A binder for this site has to satisfy acidic and basic side chains that lie close together, while also covering hydrophobic residues and exposed backbone. The target is a bacterial protein containing a HicB-like antitoxin domain, and the binder is an antibody Fv. All structures and binding effects described here are computed, and nothing has been measured.

Target sequence: MMNSRHLQYNVIFRPEPEGGFTALVPSLAGCISFGKDLSKAKEMIIDAIQGYLASLQKHGEPIPSDDENFVSSISIPKSLKAHYA

Starting design: VH: DVQLQESGPSLVKPSQTLSLTCSVTGDSISRGYWSWIRKFPGNRLEYMGYVDSSGDAYYNPSLKSRISITRDTSKNQYYLDLNSVTTEDTATYYCANKNFDYWGQGTLVTVSA VL: DIVLTQSPATLSVTPGNSVSLSCRASQSVDKYLHWYQQKSHESPRLLIKYASTRESGIPSRFSGSGSGTDFTLSINSVETEDFGMYFCQQLYRRPFTFGGGTKLEIK

The predicted pose of the binder on its target:
Amino acid sequence: MMNSRHLQYNVIFRPEPEGGFTALVPSLAGCISFGKDLSKAKEMIIDAIQGYLASLQKHGEPIPSDDENFVSSISIPKSLKAHYA
Amino acid sequence: DVQLQESGPSLVKPSQTLSLTCSVTGDSISRGYWSWIRKFPGNRLEYMGYVDSSGDAYYNPSLKSRISITRDTSKNQYYLDLNSVTTEDTATYYCANKNFDYWGQGTLVTVSA
Amino acid sequence: DIVLTQSPATLSVTPGNSVSLSCRASQSVDKYLHWYQQKSHESPRLLIKYASTRESGIPSRFSGSGSGTDFTLSINSVETEDFGMYFCQQLYRRPFTFGGGTKLEIK
């Protein structure tokens, strides 16, 4: 049951080789942020989401959400190969 | 109607510091990321770095020991300093916002003795 | 750094015909790829954002497709004002590198 006052968005945090994290929101195309640590990256992506949603609302565009989404990990054997172009 | 405009010297001598200003109108530099990009003769574009809403900067590793990007939120401006320039730093320098939908007009900087 | 390879380097076309420009990334950039047009003495103009979303004000004859490593900019019925340089840029991983460009010229 989704609450219209409570929107959820799944965020991917990718550690960077130089340190810090990239944060991405797959359901919101172009919603991406960076932070020097996980706490900063979370802060930055929350701000980016809020700005993204405000833009959608201003332009009368539909507001997507991840309220009904379920995230899981699926393991694939290393021996899987692509043998064509 | 966001507008960005680069300003600074058009000629810099080798070994000196290249310093540019990007003036922003129509948006606050207190939010988002604010970038510098340069285009070399021969049409090669290089991403240089950005300053974020907290004043933290990211620098392309190819430039890290020479580059500084800073801002002044009270003037709504951000800055590029590139140290120890050579003739290979001759390029058109652009500022751009986070989404790269707004760019400055570009300023040609020539590095010559 | 993620390397973006654009091909061909130069593409000659008669106005009215359709063309496709290629951008290939050295590793996956998902859909985080922009396309730009740049004419002489102008700033880059954003055409397509995030692989396939047309920027506001861009004619519908421009379209983008692809994801991962292989991306295409298509121009249906090229017009004389479309001649110039075209660049791709990835925004998946810093530094946000650009391709070497494709020059679109009149045949």

Numbering runs sequentially along each chain and follows no antibody scheme. Binder residues are labelled heavy or light. Each round is compared with the working design, the best one up to that point.

## Round 1: heavy 58 and light 94

This round changes heavy tyrosine 58 to arginine and light arginine 94 to lysine. Heavy Tyr58, in CDR-H2, has no lasting target contact. Light Arg94, in CDR-L3, forms a salt bridge with target Glu18 and rests against target Phe34.

Predicted affinity falls sharply, and both mutations are dropped. The complex cannot be modelled reliably, so contacts offer no explanation and neither mutation can be blamed alone.

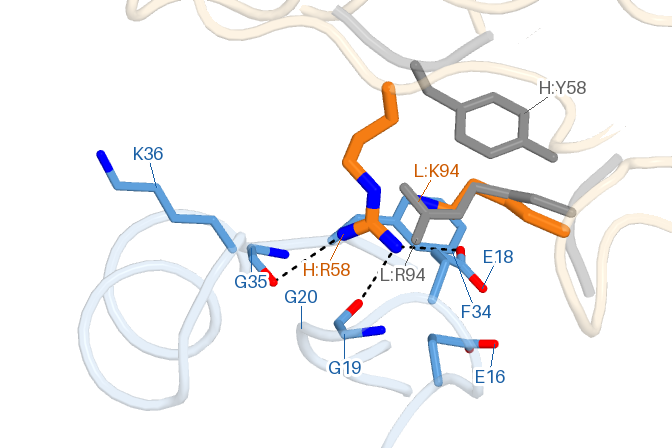
Heavy tyrosine 58 to arginine and light arginine 94 to lysine appear with target Glu18, Phe34 and Lys36, with old side chains gray, new ones orange and target residues blue. These views use one predicted model apiece and draw its polar contacts as dashes; the text follows the consensus of the predictions, so the two can differ.

## Round 2: heavy 52 and light 50

The mutations are heavy aspartate 52 to glutamate (CDR-H2) and light tyrosine 50 to valine (CDR-L2). The aspartate pairs with target Lys40. The tyrosine covers target loop residues Ala29 and Gly30, hydrogen bonding to the glycine backbone.

Computed binding stays about level, so neither is kept. The glutamate preserves the salt bridge and reaches target Met44, while the valine still covers the loop. Heavy Asp56 switches from target Lys40 to Lys36. Both replacements seem to do much of the original job.

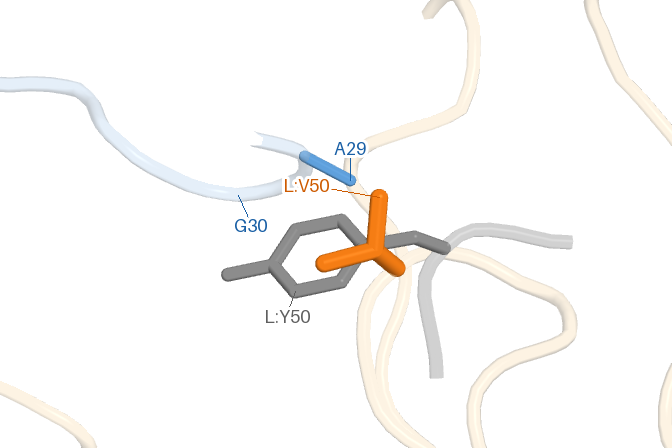
Light tyrosine 50 to valine is shown beside target Ala29 and Gly30.

## Round 3: heavy 98

In CDR-H3, the mutation is heavy lysine 98 to glutamate. The lysine hydrogen bonds to the backbone of target Ile32, on a strand.

The variant is predicted to bind worse and is set aside. No trustworthy structure emerges, so the reason is uncertain, although glutamate cannot replace lysine as a donor to a backbone carbonyl.

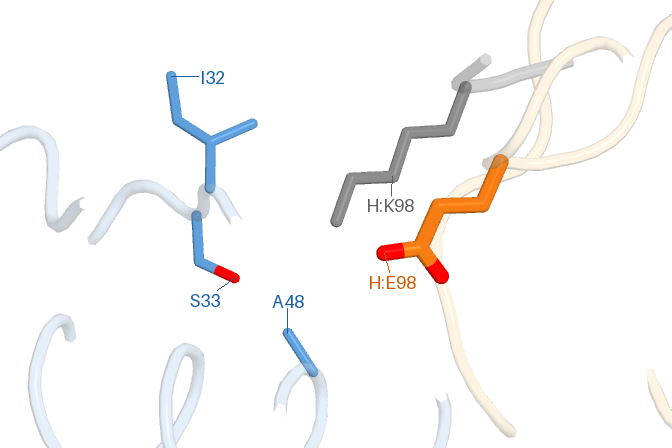
Heavy lysine 98 to glutamate is shown with target Ile32, Ser33 and Ala48.

## Round 4: light 50

Changing light tyrosine 50 to isoleucine replaces the ring that lies over target Ala29 and Gly30 and bonds to the latter's backbone.

Predicted affinity hardly moves, and the tyrosine stays. Isoleucine covers the same residues without the hydrogen bond, suggesting that this bond is dispensable. Elsewhere, light Tyr32 gains contact with target Gly30, and heavy Arg31 loses its salt bridge to target Asp47.

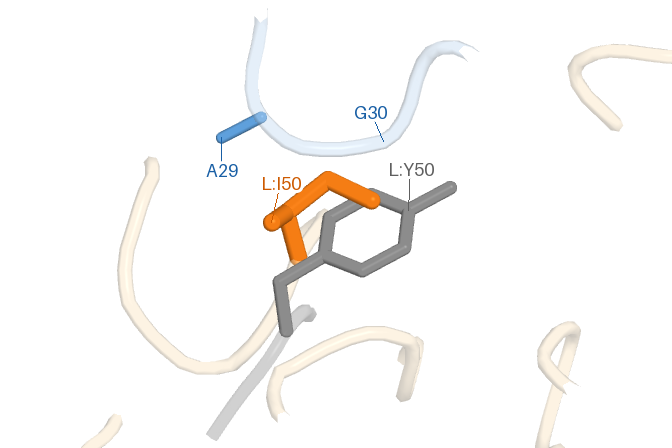
Light tyrosine 50 to isoleucine appears next to target Ala29 and Gly30.

## Round 5: heavy 31

The mutation is heavy arginine 31 to asparagine, in CDR-H1. The arginine forms a salt bridge with Asp47 on a target helix.

The variant is predicted to bind about equally well and is not adopted. Asparagine finds no stable partner, so the salt bridge apparently adds little here, perhaps because water competes for both charges.

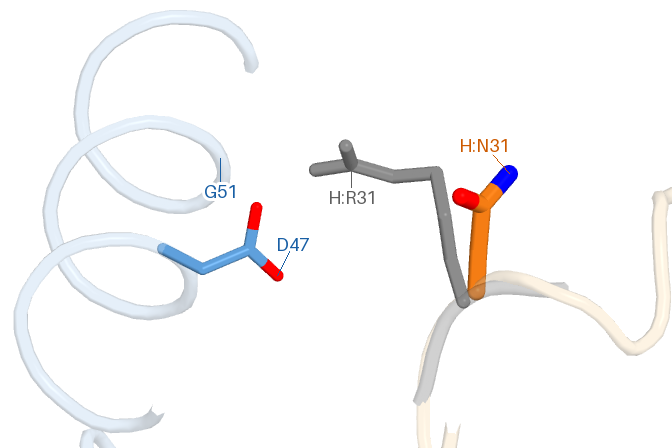
Heavy arginine 31 to asparagine is drawn with target Asp47 and Gly51.

## Round 6: heavy 53 and light 50

This round combines heavy serine 53 to methionine, in CDR-H2, with light tyrosine 50 to histidine. The serine only grazes target Met44, and the tyrosine sits on target Ala29 and Gly30.

Predicted affinity rises, and both mutations enter the working design. Methionine lies along the target helix against Glu43, Met44 and Asp47. Histidine still covers the loop and bonds to the backbone of target Ala29. Heavy Asp56 also gains a salt bridge to target Lys36, and light Tyr32 meets target Gly30. Fuller packing on the helix is a plausible cause, but the two mutations are not separated.

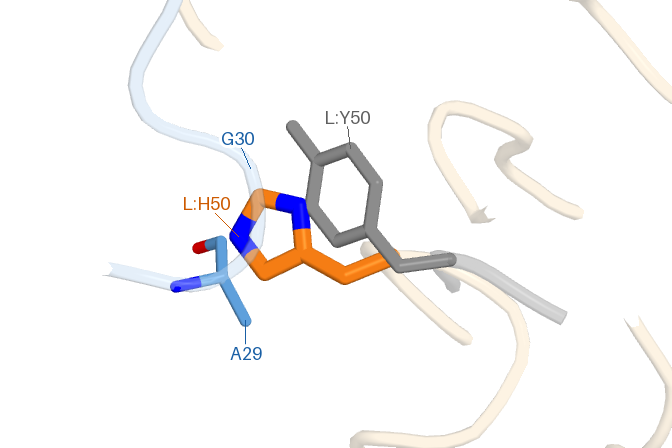
Light tyrosine 50 to histidine is shown with target Ala29 and Gly30.

## Round 7: heavy 53 and light 96

The mutations are heavy methionine 53 to serine and light phenylalanine 96 to leucine. The methionine contacts target Glu43, Met44 and Asp47, while the phenylalanine, in CDR-L3, leans on target Phe34.

Together they are predicted to destabilize the complex and are rejected. Both smaller side chains only brush the target, and heavy Gly32 loses a backbone hydrogen bond to target Asp47. Reduced packing probably explains the result, though each position's share is unknown.

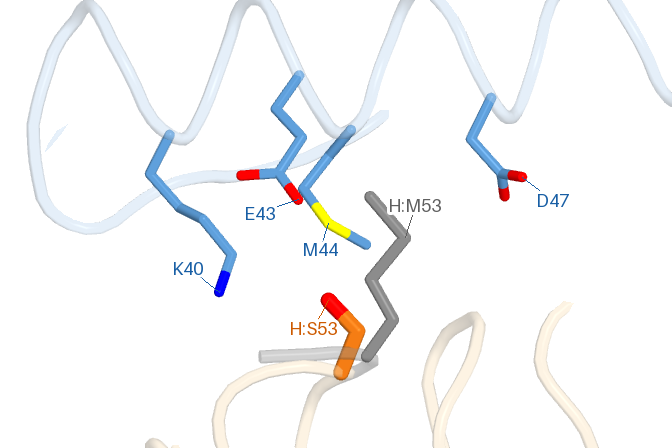
Heavy methionine 53 to serine appears with target Lys40, Glu43, Met44 and Asp47.

## Round 8: light 91

In CDR-L3, the mutation is light leucine 91 to phenylalanine. The leucine makes only glancing contact with target Ile32 and Phe34.

Computed binding goes up, and light Phe91 is carried forward. Its ring settles against target Gly30 and Ile32. The larger, flat side chain probably fills space that leucine leaves open, since glycine allows a close approach to the backbone.

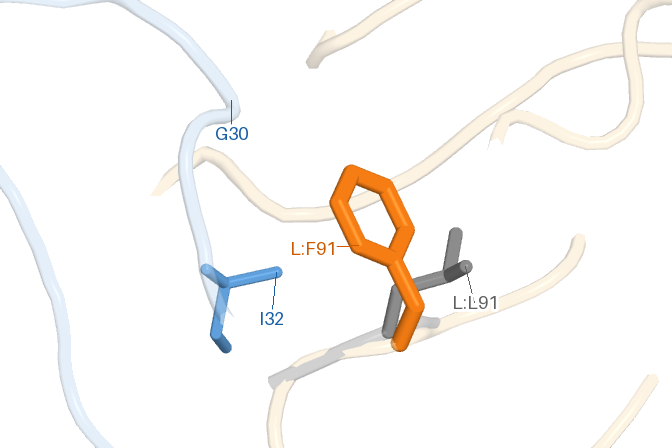
Light leucine 91 to phenylalanine is drawn beside target Gly30 and Ile32.

## Round 9: light 93

This round changes light arginine 93 to glutamate, in CDR-L3. The arginine forms a salt bridge with target Glu16 and lies against target Arg14, which shares its charge.

Predicted affinity falls, so the arginine remains. Glutamate scarcely reaches target Arg14, and light Arg94 shifts from target Glu18 to Glu16. The lost packing and salt bridge seem to outweigh any relief from repulsion.

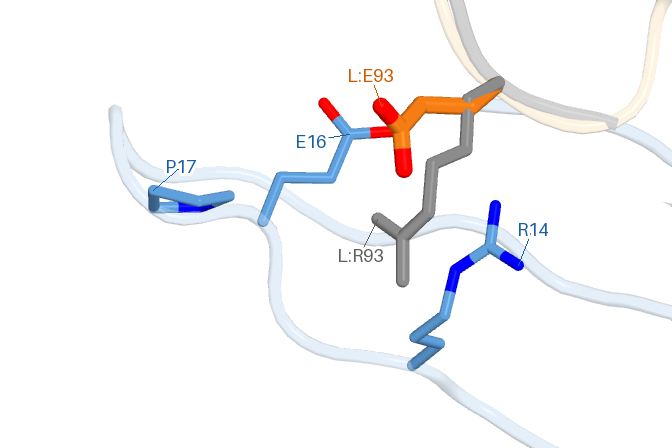
Light arginine 93 to glutamate is shown with target Arg14, Glu16 and Pro17.

## Round 10: light 92

The mutation is light tyrosine 92 to serine, also in CDR-L3. The tyrosine touches target Arg14 and Leu24, and hydrogen bonds to that arginine through both backbone and side chain.

Computed binding is essentially unchanged, and the working design stands. Serine retains only the backbone bond, which suggests that the ring and its hydroxyl contribute little overall.

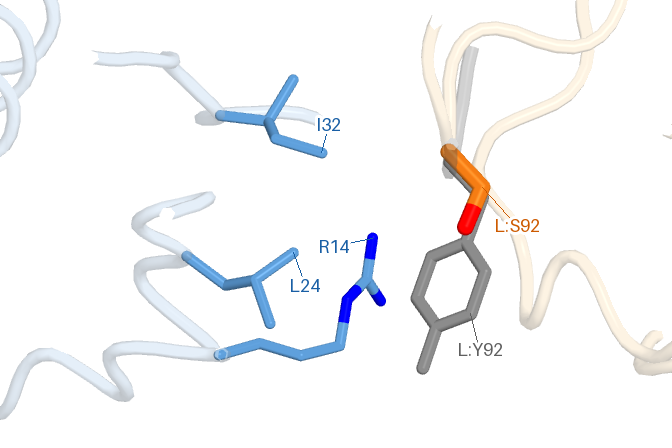
Light tyrosine 92 to serine appears with target Arg14, Leu24 and Ile32.

## Round 11: heavy 33

Changing heavy tyrosine 33 to phenylalanine removes the hydroxyl from a CDR-H1 residue that rests on target Phe34.

The complex is predicted to be about as stable, and the mutation is not kept. The new ring leaves target Phe34 and only skims Met44. Heavy Arg31 gains a hydrogen bond to target Gln50 as heavy Lys98 loses one to target Ser33, so small effects may cancel.

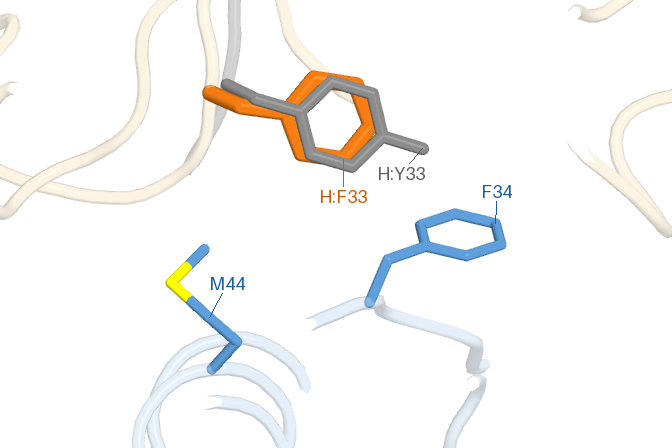
Heavy tyrosine 33 to phenylalanine is drawn with target Phe34 and Met44.

## Round 12: heavy 50

In CDR-H2, the mutation is heavy tyrosine 50 to asparagine. The tyrosine is in marginal contact with target Phe34.

Predicted affinity holds roughly steady, leaving the working design as it is. Asparagine has no persistent contact, but there is probably little to lose here. Heavy Arg31 gains a bond to target Gln50 and heavy Tyr33 reaches target Met44, while light Arg94 loses its salt bridge to target Glu18.

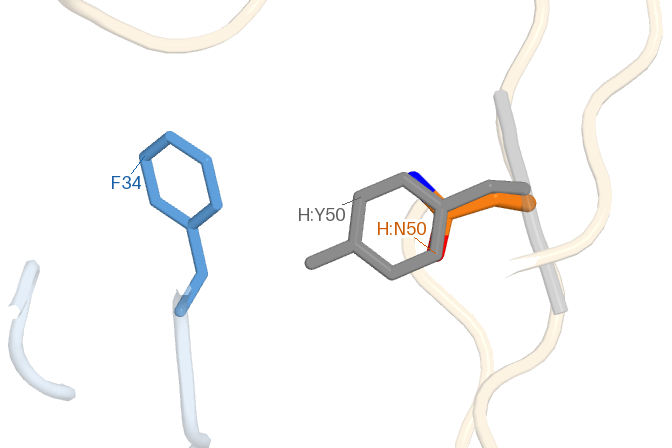
Heavy tyrosine 50 to asparagine is shown near target Phe34.

## Round 13: light 93

This round changes light arginine 93 to proline, replacing the side chain that lies along target Arg14 and pairs with target Glu16.

The variant is predicted to bind worse and is discarded. Proline makes no lasting contact. Light Tyr92 loses its backbone bond to target Arg14, light Phe96 leaves target Phe34, and heavy Ser54 releases target Lys40. New contacts, including one between light Tyr92 and target Glu16, apparently fail to compensate. As with glutamate, losing the arginine's interactions is a likely cause, and proline may also distort the loop.

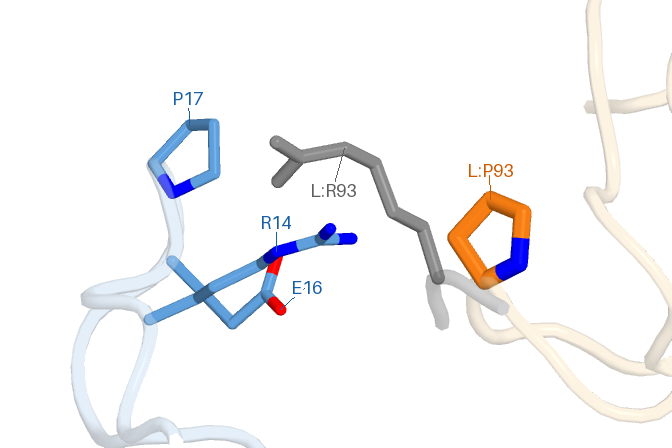
Light arginine 93 to proline appears beside target Arg14, Glu16 and Pro17.

## Round 14: light 91

The mutation is light phenylalanine 91 to isoleucine. The ring sits against target Gly30 and Ile32.

Computed binding goes down, so phenylalanine stays. Isoleucine hardly reaches either residue. Since leucine also makes little contact, this position seems to need reach and shape as well as hydrophobicity.

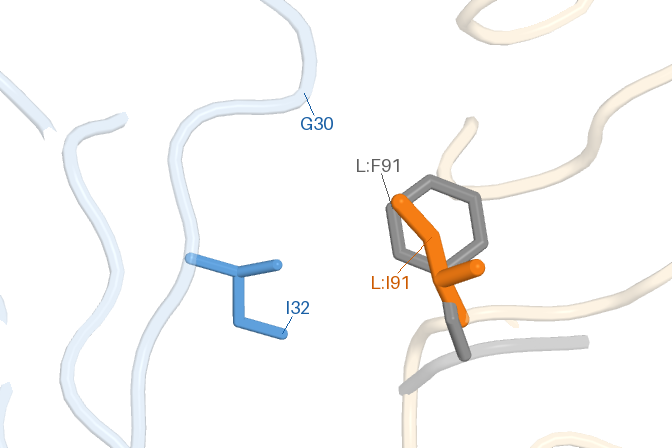
Light phenylalanine 91 to isoleucine is shown with target Gly30 and Ile32.

## Round 15: heavy 54

In CDR-H2, this round changes heavy serine 54 to histidine. The serine hydrogen bonds to target Lys40.

The mutation is predicted to stabilize the complex and joins the working design. Histidine lies against target Lys40, Glu43 and Met44 and hydrogen bonds to the glutamate. A polar ring probably suits this helix because it can cover nonpolar atoms while bonding to a charged group. Heavy Arg31 also gains a bond to target Gln50, and heavy Lys98 loses one to target Ser33.

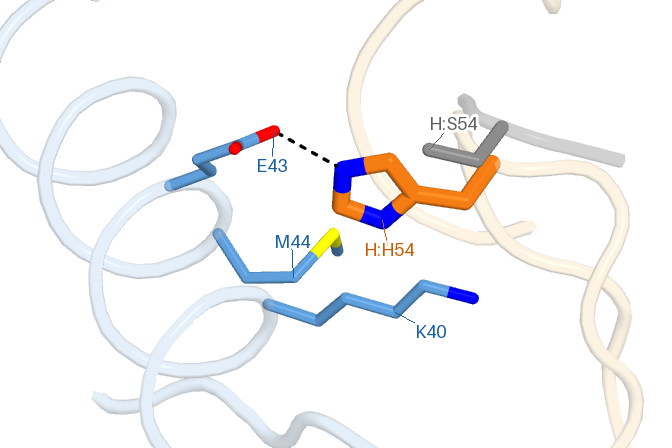
Heavy serine 54 to histidine is drawn with target Lys40, Glu43 and Met44.

## Round 16: heavy 31 and light 94

The mutations are heavy arginine 31 to lysine and light arginine 94 to lysine. Heavy Arg31 pairs with target Asp47 and bonds to Gln50, while light Arg94 pairs with target Glu18 and touches Phe34.

Predicted affinity falls, and both arginines are retained. Neither lysine forms the salt bridge, although light Lys94 still touches target Phe34. Arginine's longer reach may matter. Rounds 1 and 5 hint that light 94 is the more sensitive position, but it is not mutated alone, and its salt bridge disappears without evident cost in round 12.

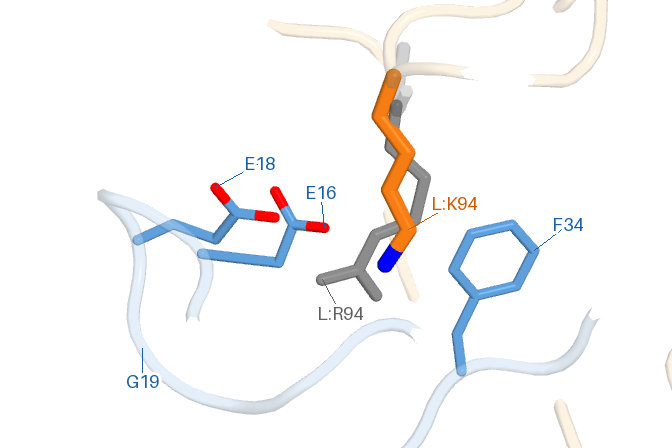
Light arginine 94 to lysine appears with target Glu16, Glu18 and Phe34.

## Round 17: heavy 33

Changing heavy tyrosine 33 to glutamine puts a flexible amide in place of the ring on target Phe34.

Computed binding remains about the same, and the tyrosine is kept. Glutamine has no stable contact, but heavy Lys98 gains hydrogen bonds to target Ser33 and the Ile32 backbone, and light Tyr32 reaches target Leu24. Together with round 11, this suggests that the tyrosine's packing is minor or readily compensated.

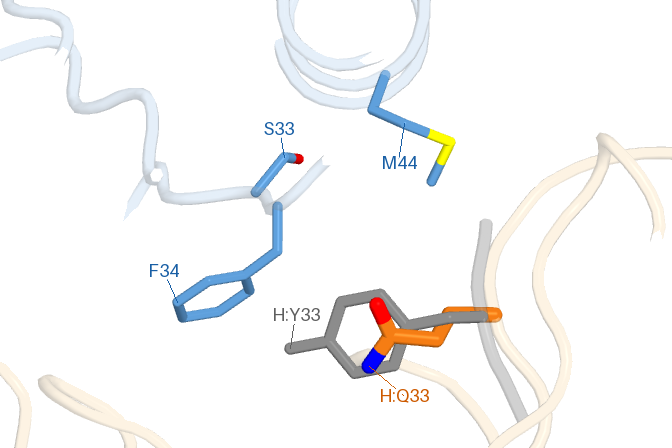
Heavy tyrosine 33 to glutamine is shown with target Ser33, Phe34 and Met44.

## The final design

The best design is the one from round 15, which is predicted to bind far better than the start. It carries heavy serine 53 to methionine, heavy serine 54 to histidine, light tyrosine 50 to histidine and light leucine 91 to phenylalanine.

Final sequence: VH: DVQLQESGPSLVKPSQTLSLTCSVTGDSISRGYWSWIRKFPGNRLEYMGYVDMHGDAYYNPSLKSRISITRDTSKNQYYLDLNSVTTEDTATYYCANKNFDYWGQGTLVTVSA VL: DIVLTQSPATLSVTPGNSVSLSCRASQSVDKYLHWYQQKSHESPRLLIKHASTRESGIPSRFSGSGSGTDFTLSINSVETEDFGMYFCQQFYRRPFTFGGGTKLEIK

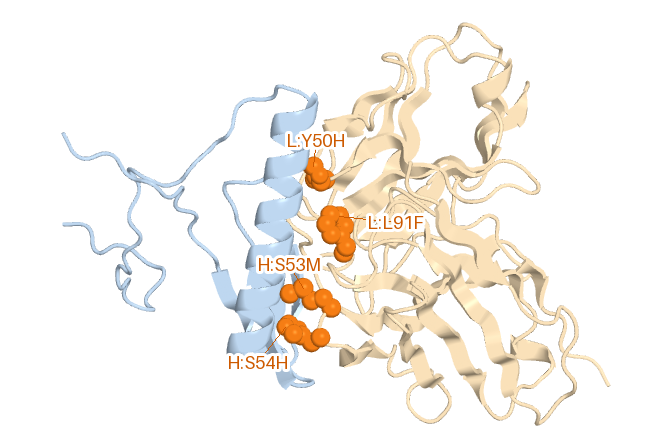
The final complex is shown with the target pale blue, the binder pale orange and the side chains that differ from the start as orange spheres.

## What this target wants

The predictions favor larger side chains that turn sparse contact into close packing. The clearest cases are phenylalanine at light 91, over target Gly30 and Ile32, and histidine at heavy 54, against target Lys40, Glu43 and Met44. Methionine at heavy 53 appears to suit the same helix, though its evidence comes from paired mutations, as does that for light His50 and light Phe96.

They also favor keeping arginine at light 93, beside target Glu16, and lysine over glutamate at heavy 98. Arginine at light 94, near target Glu18 and Phe34, is less firmly supported. Heavy 31, 33 and 50 and light 50 and 92 tolerate the single replacements tried, so a modelled contact need not be an important one.

The changes to avoid, by these predictions, are leucine or isoleucine at light 91, charge reversal at heavy 98 or light 93, and proline at light 93. Shrinking heavy 53 and light 96 together is also disfavored, as is putting lysine at both heavy 31 and light 94.